Interviewer: A lone tyrosine stands out among the strand residues of this site. It belongs to the target, the Clostridial sporulation protein YabP: MEDKMGECVLSLINREKMQITGVNNVASYDEAEIVIQTVLGILVVKGAGMHITNLNLEDGNLTVDGYINKLEFSEDKGAKLRDKSKGIFSRLIR

The starting binder is a nanobody, numbered sequentially along its chain: QVQLQESGGGLVQPGGSLRLSCAASGSVNLILIMGWYRQAPGKQREQVATITDRGKANYADSVKGRFTISRDNAKNTVYLQMNSLKPEDTAVYYCNATELLPDRGLRQSWGQGTQVTVSS

Modelled complex:
Amino acid sequence: MEDKMGECVLSLINREKMQITGVNNVASYDEAEIVIQTVLGILVVKGAGMHITNLNLEDGNLTVDGYINKLEFSEDKGAKLRDKSKGIFSRLIR
Amino acid sequence: QVQLQESGGGLVQPGGSLRLSCAASGSVNLILIMGWYRQAPGKQREQVATITDRGKANYADSVKGRFTISRDNAKNTVYLQMNSLKPEDTAVYYCNATELLPDRGLRQSWGQGTQVTVSS
């Protein structure tokens, strides 16, 4: 019996539309920043006027429309999410 | 958690029409996206149509021009008008809602499904 690793496929069309597979959760959403938990780690998407137009967390699919400026897999965001325990936004104490 | 109730499914002949409805209740959060997915026997569940709280719709290619999604935000209800139905549209149709939580996270809920059968 073969175990198959999850895939995270990211398609960026004209920097106006992004389609992502392998999505486990959307940890934070607004029009300038979307923080996505994927099978490969925490993906941070930065842009302007971003709207999620399709989300199916059972299949792990996400579609975002808007202007896409930066895509980053963030080790730091992953550590901060685990440390927060749904707690206080730690960046505000500085 | 939002509760979703679908209605409007049934048996229809090819070329016919049906209108599905899905009412959401029990949520104080903004429902960012509502939509319809379907699953035929032996197939994976697939997106049919979604609509945002601002009215932007997205359709699967297989239903473009035949299906229309609409939404009444005051009633938290989404509708799917299905015209020119074909046997390949036969499936269980599931309502889906995505809530924007106060911490900016998203929470997704599914209805129990309504059967649509297109057959003579």
């Amino acid at each position: 019996m073969e175990d198959k690793m999850g895939e995270c496929v990211l398609s960026l069309i004209n920097r106006e539309k992004m389609q992502i597979t392998g999505v486990n959760n959307v940890a934070s959403y607004d029009e300038a920043e979307i923080v996505i938990q994927t099978v490969l780690g925490i993906l941070v998407v930065k842009g302007a006027g971003m709207h999620i137009t399709n989300l199916n967390l059972e299949d792990g699919n996400l579609t975002v429309d808007g202007y896409i400026n930066k895509l980053e897999f963030s080790e730091d965001k992953g550590a901060k999410l685990r440390d927060k325990s749904k707690g206080i936004f730690s960046r505000l104490i500085r | 958690q939002v509760q979703l109730q679908e209605s409007g499914g049934g048996l229809v002949q090819p070329g016919g029409s049906l209108r599905l409805s899905c009412a959401a209740s029990g949520s104080v959060n903004l429902i960012l996206i509502m939509g319809w997915y379907r699953q035929a026997p032996g197939k994976q569940r697939e997106q049919v149509a979604t609509i945002t709280d601002r009215g932007k719709a997205n359709y699967a290619d297989s239903v473009k021009g035949r299906f229309t999604i609409s939404r009444d935000n005051a009633k938290n209800t989404v509708y799917l008008q299905m015209n020119s139905l074909k046997p390949e549209d036969t499936a269980v149709y599931y309502c889906n809602a995505t809530e924007l939580l106060p911490d900016r996270g998203l929470r997704q809920s599914w209805g129990q499904g309504t059967q649509v059968t297109v057959s003579s």

How do they meet?

Designer: All the structures and outcomes here are computer predictions, with nothing measured. The binder's CDR1 and CDR3 loops meet the target strand carrying that tyrosine, Tyr29, while CDR1, CDR2, CDR3 and the framework share a second stretch, from target Ile52 to Glu58.

Interviewer: What does N58T+D103V do?

Designer: It is strongly disfavored by the calculation, with no reliable pose. Binder Asn58, in CDR2, only grazes target Thr53 and Asn54, and Asp103, in CDR3, grazes Ala27. Such light contacts don't explain the loss.

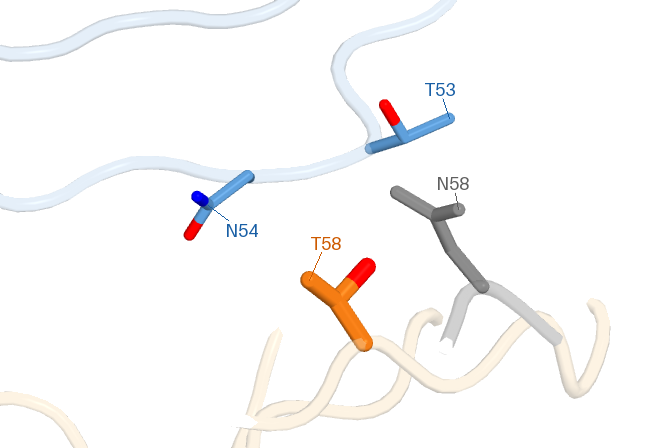
N58T beside target Thr53 and Asn54, with the old side chain gray, the new one orange and target residues blue. In every panel, a dashed line is a polar contact in that particular model; the description keeps to bonds found in a majority of the models.

Interviewer: And L32W+I33D, in CDR1?

Designer: That ranks far lower, again without a dependable pose. Binder Leu32 rests against target Tyr29, and Ile33 against Ile52 and Thr53. Tryptophan may be too bulky, or aspartate's charge may be costly beside a hydrophobic side chain.

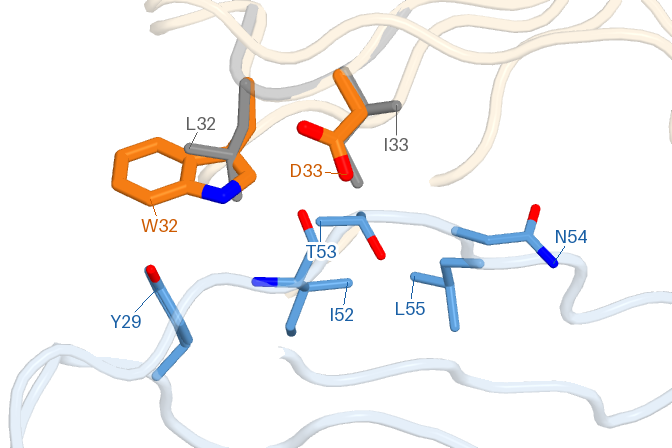
L32W+I33D laid onto the earlier pose, with target Tyr29 and Ile52 through Leu55.

Interviewer: How about T50L+R104H?

Designer: It is far inferior by the score and yields no trustworthy complex. Binder Thr50, in CDR2, hydrogen-bonds to the backbone of target Thr53, which leucine's side chain cannot do. Arg104, in CDR3, touches Ser28, pairs backbones with Tyr29 and forms a salt bridge with Asp30, where shorter, mostly neutral histidine is probably a poor substitute. Either mutation could be responsible.

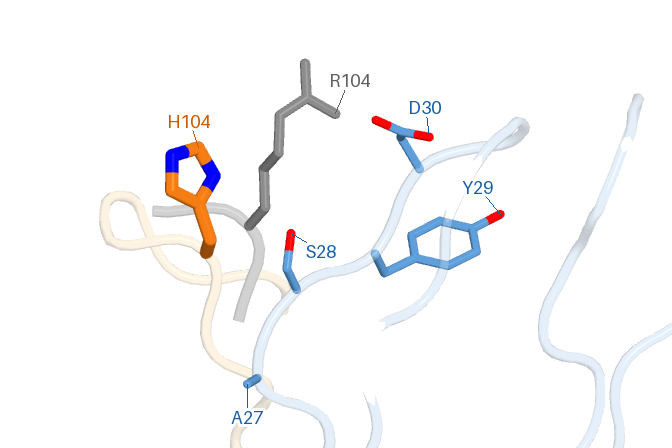
R104H laid onto the earlier pose, with target Ala27 through Asp30.

Interviewer: What happens with I33L+T98V?

Designer: This mutant is predicted to bind better and becomes the baseline. Binder Leu33 keeps target Ile52 and Thr53 and adds Asn54. In CDR3, valine swaps threonine's hydroxyl for a methyl, turning a glancing contact with target Leu55 into real packing. Binder Leu100 also settles against Tyr29. Closer nonpolar contact is the likely reason, though the credit can't be divided.

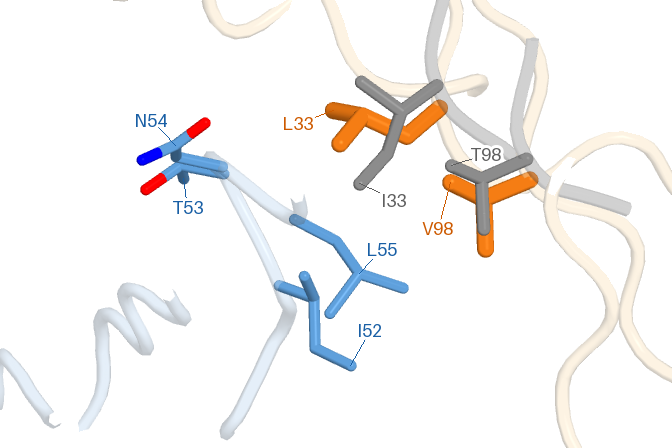
I33L+T98V with target Ile52 through Leu55.

Interviewer: And G105A, in CDR3?

Designer: The calculation favors it by a large margin, so it carries forward. Glycine only brushes target Val26, Ala27 and Ser28, whereas alanine sits against Ala27. The methyl probably fills a small gap and may steady the loop.

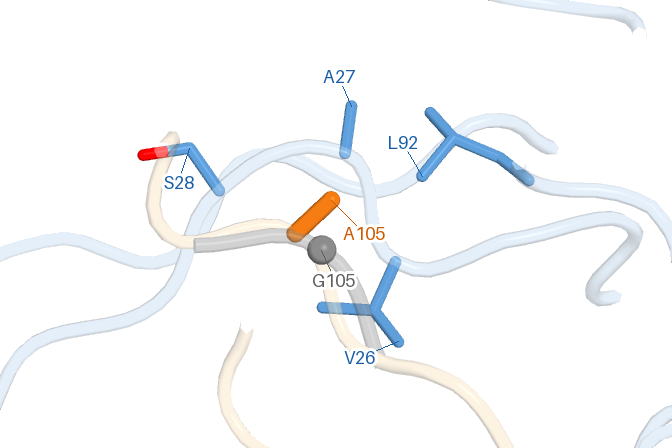
G105A with target Val26, Ala27, Ser28 and Leu92.

Interviewer: What about R104G, next door?

Designer: It is predicted to bind much worse, and no convincing pose emerges. In the baseline, binder Arg104 hydrogen-bonds to the backbone of target Tyr29 and lies against Asp30. Glycine removes the side chain and may loosen a backbone that needs to stay aligned.

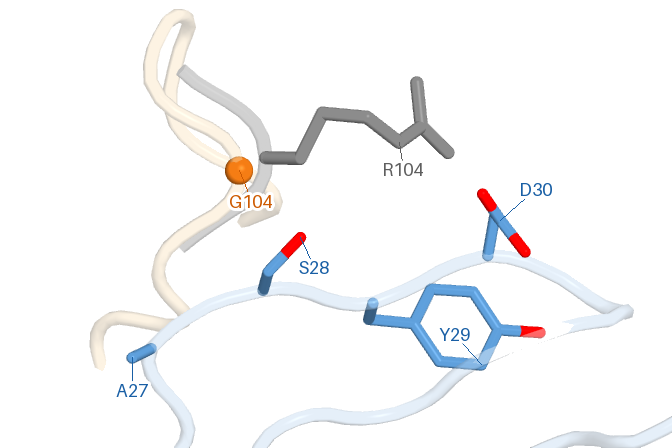
R104G laid onto the earlier pose, with target Ala27 through Asp30.

Interviewer: How does L100D fare?

Designer: It ranks far below the baseline, with no reliable placement. Binder Leu100, in CDR3, leans on target Tyr29. Aspartate presumably trades a nonpolar partner for a charge that prefers water.

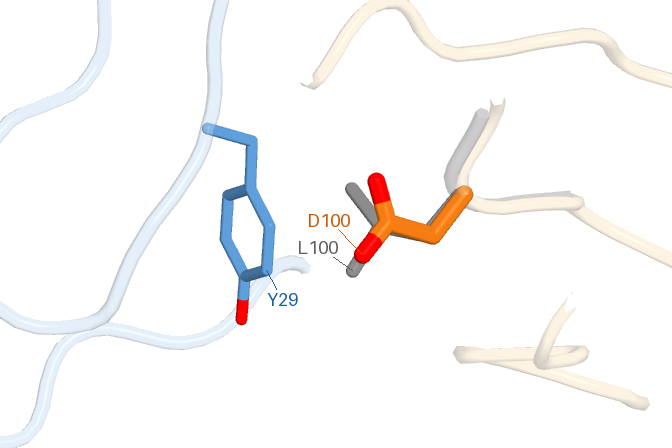
L100D with target Tyr29.

Interviewer: And L101G+A105P, in the same loop?

Designer: The pair is heavily disfavored by the calculation. Binder position 101 has no lasting target contact either way. Pro105 loses alanine's fit against Ala27 and merely skims that strand, although binder Arg104 regains its salt bridge with Asp30. Proline's rigidity or glycine's flexibility may distort the loop.

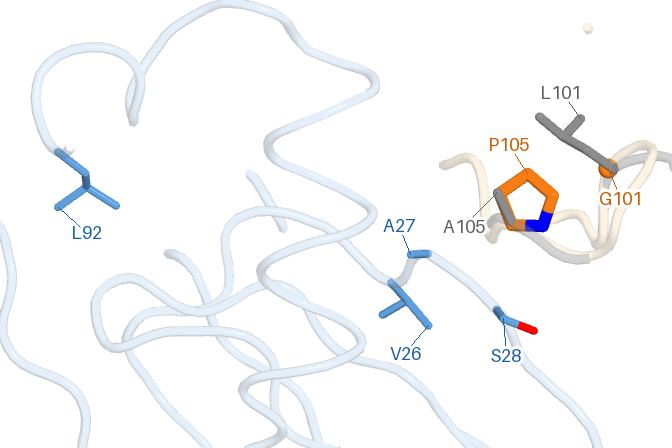
A105P+L101G with target Val26, Ala27, Ser28 and Leu92.

Interviewer: What does L32V+N96S give?

Designer: It is superior by the score and becomes the baseline. Binder Val32 still touches target Tyr29, while Ser96, at the base of CDR3, gives up asparagine's faint contact with Leu55. Binder Lys56 also eases away from target His51. These contacts don't account for the gain.

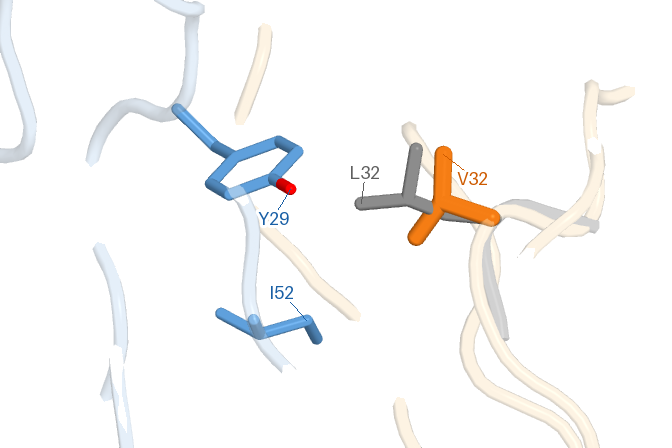
L32V with target Tyr29 and Ile52.

Interviewer: And V98S?

Designer: It ranks about level, and valine stays. Binder Val98 nestles against target Ile52 and Leu55, while serine hardly reaches Leu55. That packing therefore seems dispensable here, hinting that Leu33 mattered more in the earlier pair.

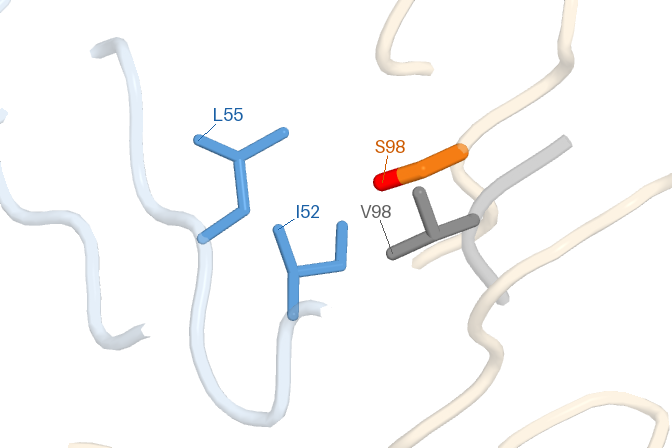
V98S with target Ile52 and Leu55.

Interviewer: What about K56L+L100P?

Designer: That mutant is predicted to bind worse. Binder Leu56, in CDR2, lies against target His51, which lysine scarcely reaches, but Pro100 leaves Tyr29. Binder Arg104 also trades a hydrogen bond to Tyr29's backbone for one to Ser28. As with aspartate at 100, losing leucine's contact with the tyrosine is a plausible cost.

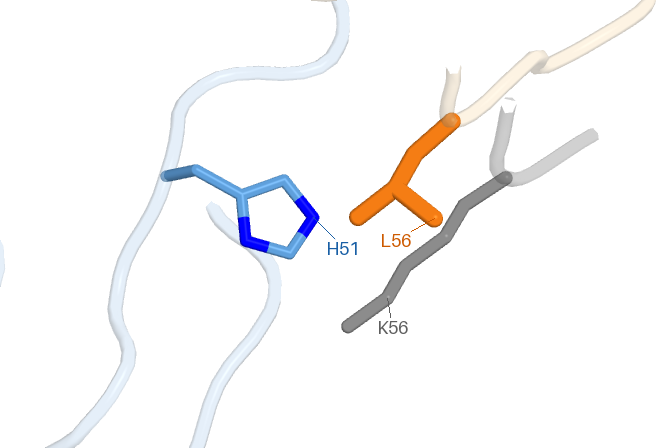
K56L with target His51.

Interviewer: How does A105F+Q108H come out?

Designer: It ranks lower. Binder Phe105 keeps target Ala27 and adds Asn25. Further along CDR3, Gln108 hydrogen-bonds to the backbones of both Leu55 and Leu57, but histidine keeps only the Leu55 bond and adds contact with Asn56. Binder Lys56 and Arg104 pick up contacts with His51 and Asp30. The missing bond may outweigh these additions, or phenylalanine may be too large.

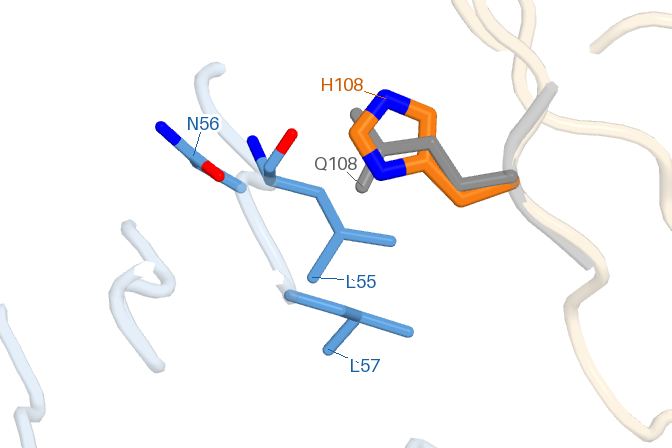
Q108H with target Leu55, Asn56 and Leu57.

Interviewer: And L33I+R104G?

Designer: It is far inferior by the score. Binder Ile33 holds target Ile52 but loses Thr53 and Asn54. Gly104 keeps the backbone pairing with Tyr29 but lacks arginine's additional hydrogen bond there, and a new backbone bond from binder Ala105 to target Ala27 doesn't compensate. Given R104G's result alone, the arginine's side chain likely matters.

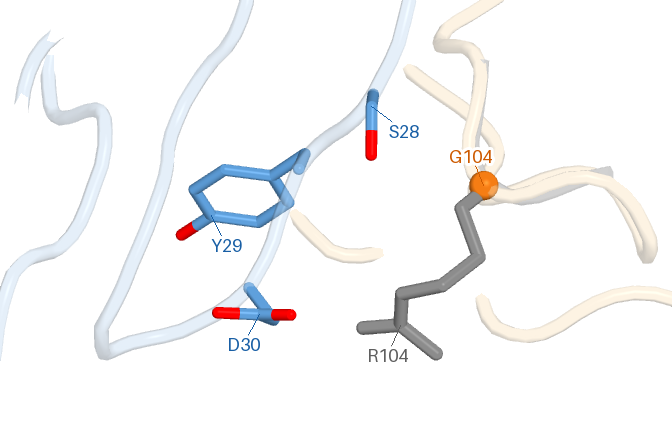
R104G with target Ser28, Tyr29 and Asp30.

Interviewer: What about L33I+D103I?

Designer: The calculation strongly disfavors it. Binder Ile33 again reaches only target Ile52, and position 103 just grazes Ala27 with either side chain. Both mutants that make Asp103 hydrophobic fall sharply, so it may support the loop, but neither isolates it.

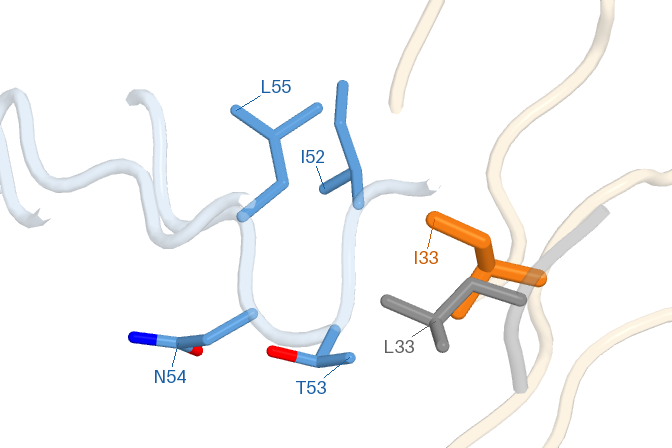
L33I with target Ile52 through Leu55.

Interviewer: And L33I+R107A?

Designer: It is predicted to bind worse. Binder position 107, in CDR3, makes no persistent target contact before or after. Ile33 loses Thr53 and Asn54, while binder Lys56 gains a hydrogen bond and packing with target His51. Leucine, branching farther from the backbone, appears to suit position 33 better, though an indirect role for Arg107 remains possible.

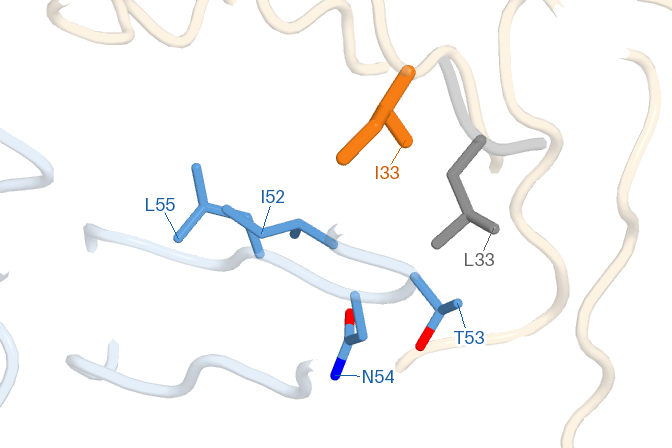
L33I with target Ile52 through Leu55.

Interviewer: What does L106F+Q108N do, in CDR3?

Designer: It ranks much lower. Binder Phe106 keeps leucine's backbone pairing with target Val26 and its contacts with Val26 and Tyr29, and adds Ile52 and Leu55. The shorter Asn108 bonds to and touches Leu57 but loses Leu55. Binder Lys56 gains His51, yet Val32 and Leu100 come off Tyr29, and Ala105 off Ala27. The bulky ring may displace its neighbors, though the lost hydrogen bond could also count.

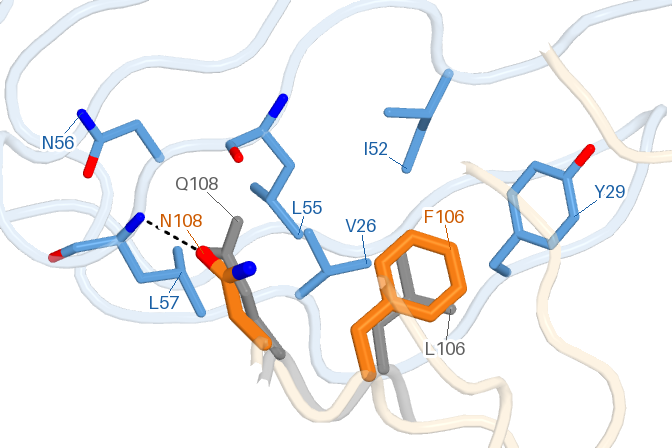
L106F+Q108N with target Val26, Tyr29, Ile52, Leu55, Asn56 and Leu57.

Interviewer: Which design is best overall?

Designer: The one carrying L32V+I33L+N96S+T98V+G105A, which ranks far higher than the start and has a confidently predicted interface: QVQLQESGGGLVQPGGSLRLSCAASGSVNLIVLMGWYRQAPGKQREQVATITDRGKANYADSVKGRFTISRDNAKNTVYLQMNSLKPEDTAVYYCSAVELLPDRALRQSWGQGTQVTVSS

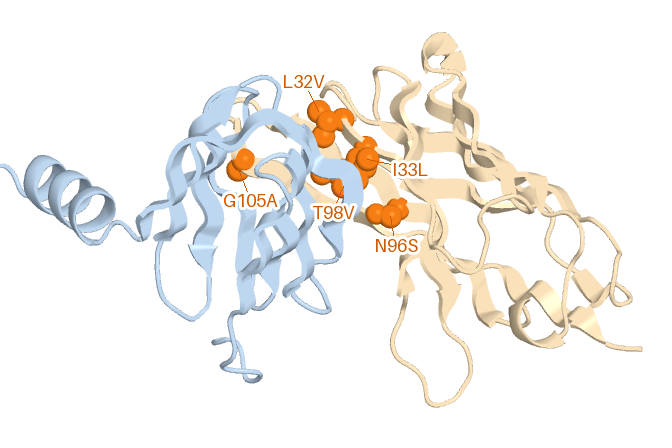
The final complex, with the target pale blue, the binder pale orange and side chains that differ from the start as orange spheres.

Interviewer: So what does this target want from a binder?

Designer: The predictions favor moderately sized nonpolar side chains around target Tyr29, supplied by binder Val32, Leu100 and Leu106, with Leu33 spanning target Ile52 to Asn54. They favor alanine at binder 105 against Ala27, flanked by Arg104 and Leu106 pairing with the target's backbone, and Gln108 reaching the backbones of both Leu55 and Leu57. Position 98 accepts valine or serine.

The binder also keeps hydrogen bonds from Tyr37, Gln47 and Thr50 along target Thr53 to Leu55, Trp110 against Asn56 and Glu58, and salt bridges from Arg45 to Glu58 and Arg54 to Glu31. Of those, only Thr50 is mutated, so their individual worth is unknown.

The clearest things to avoid are aspartate at binder 100 and glycine at 104 or 105. Paired mutations also caution against large aromatics at 32, 105 or 106, aspartate at 33, proline at 100 or 105, and hydrophobic replacements for Asp103. Extra contacts alone don't earn a higher rank, especially when they come at the expense of those around Tyr29.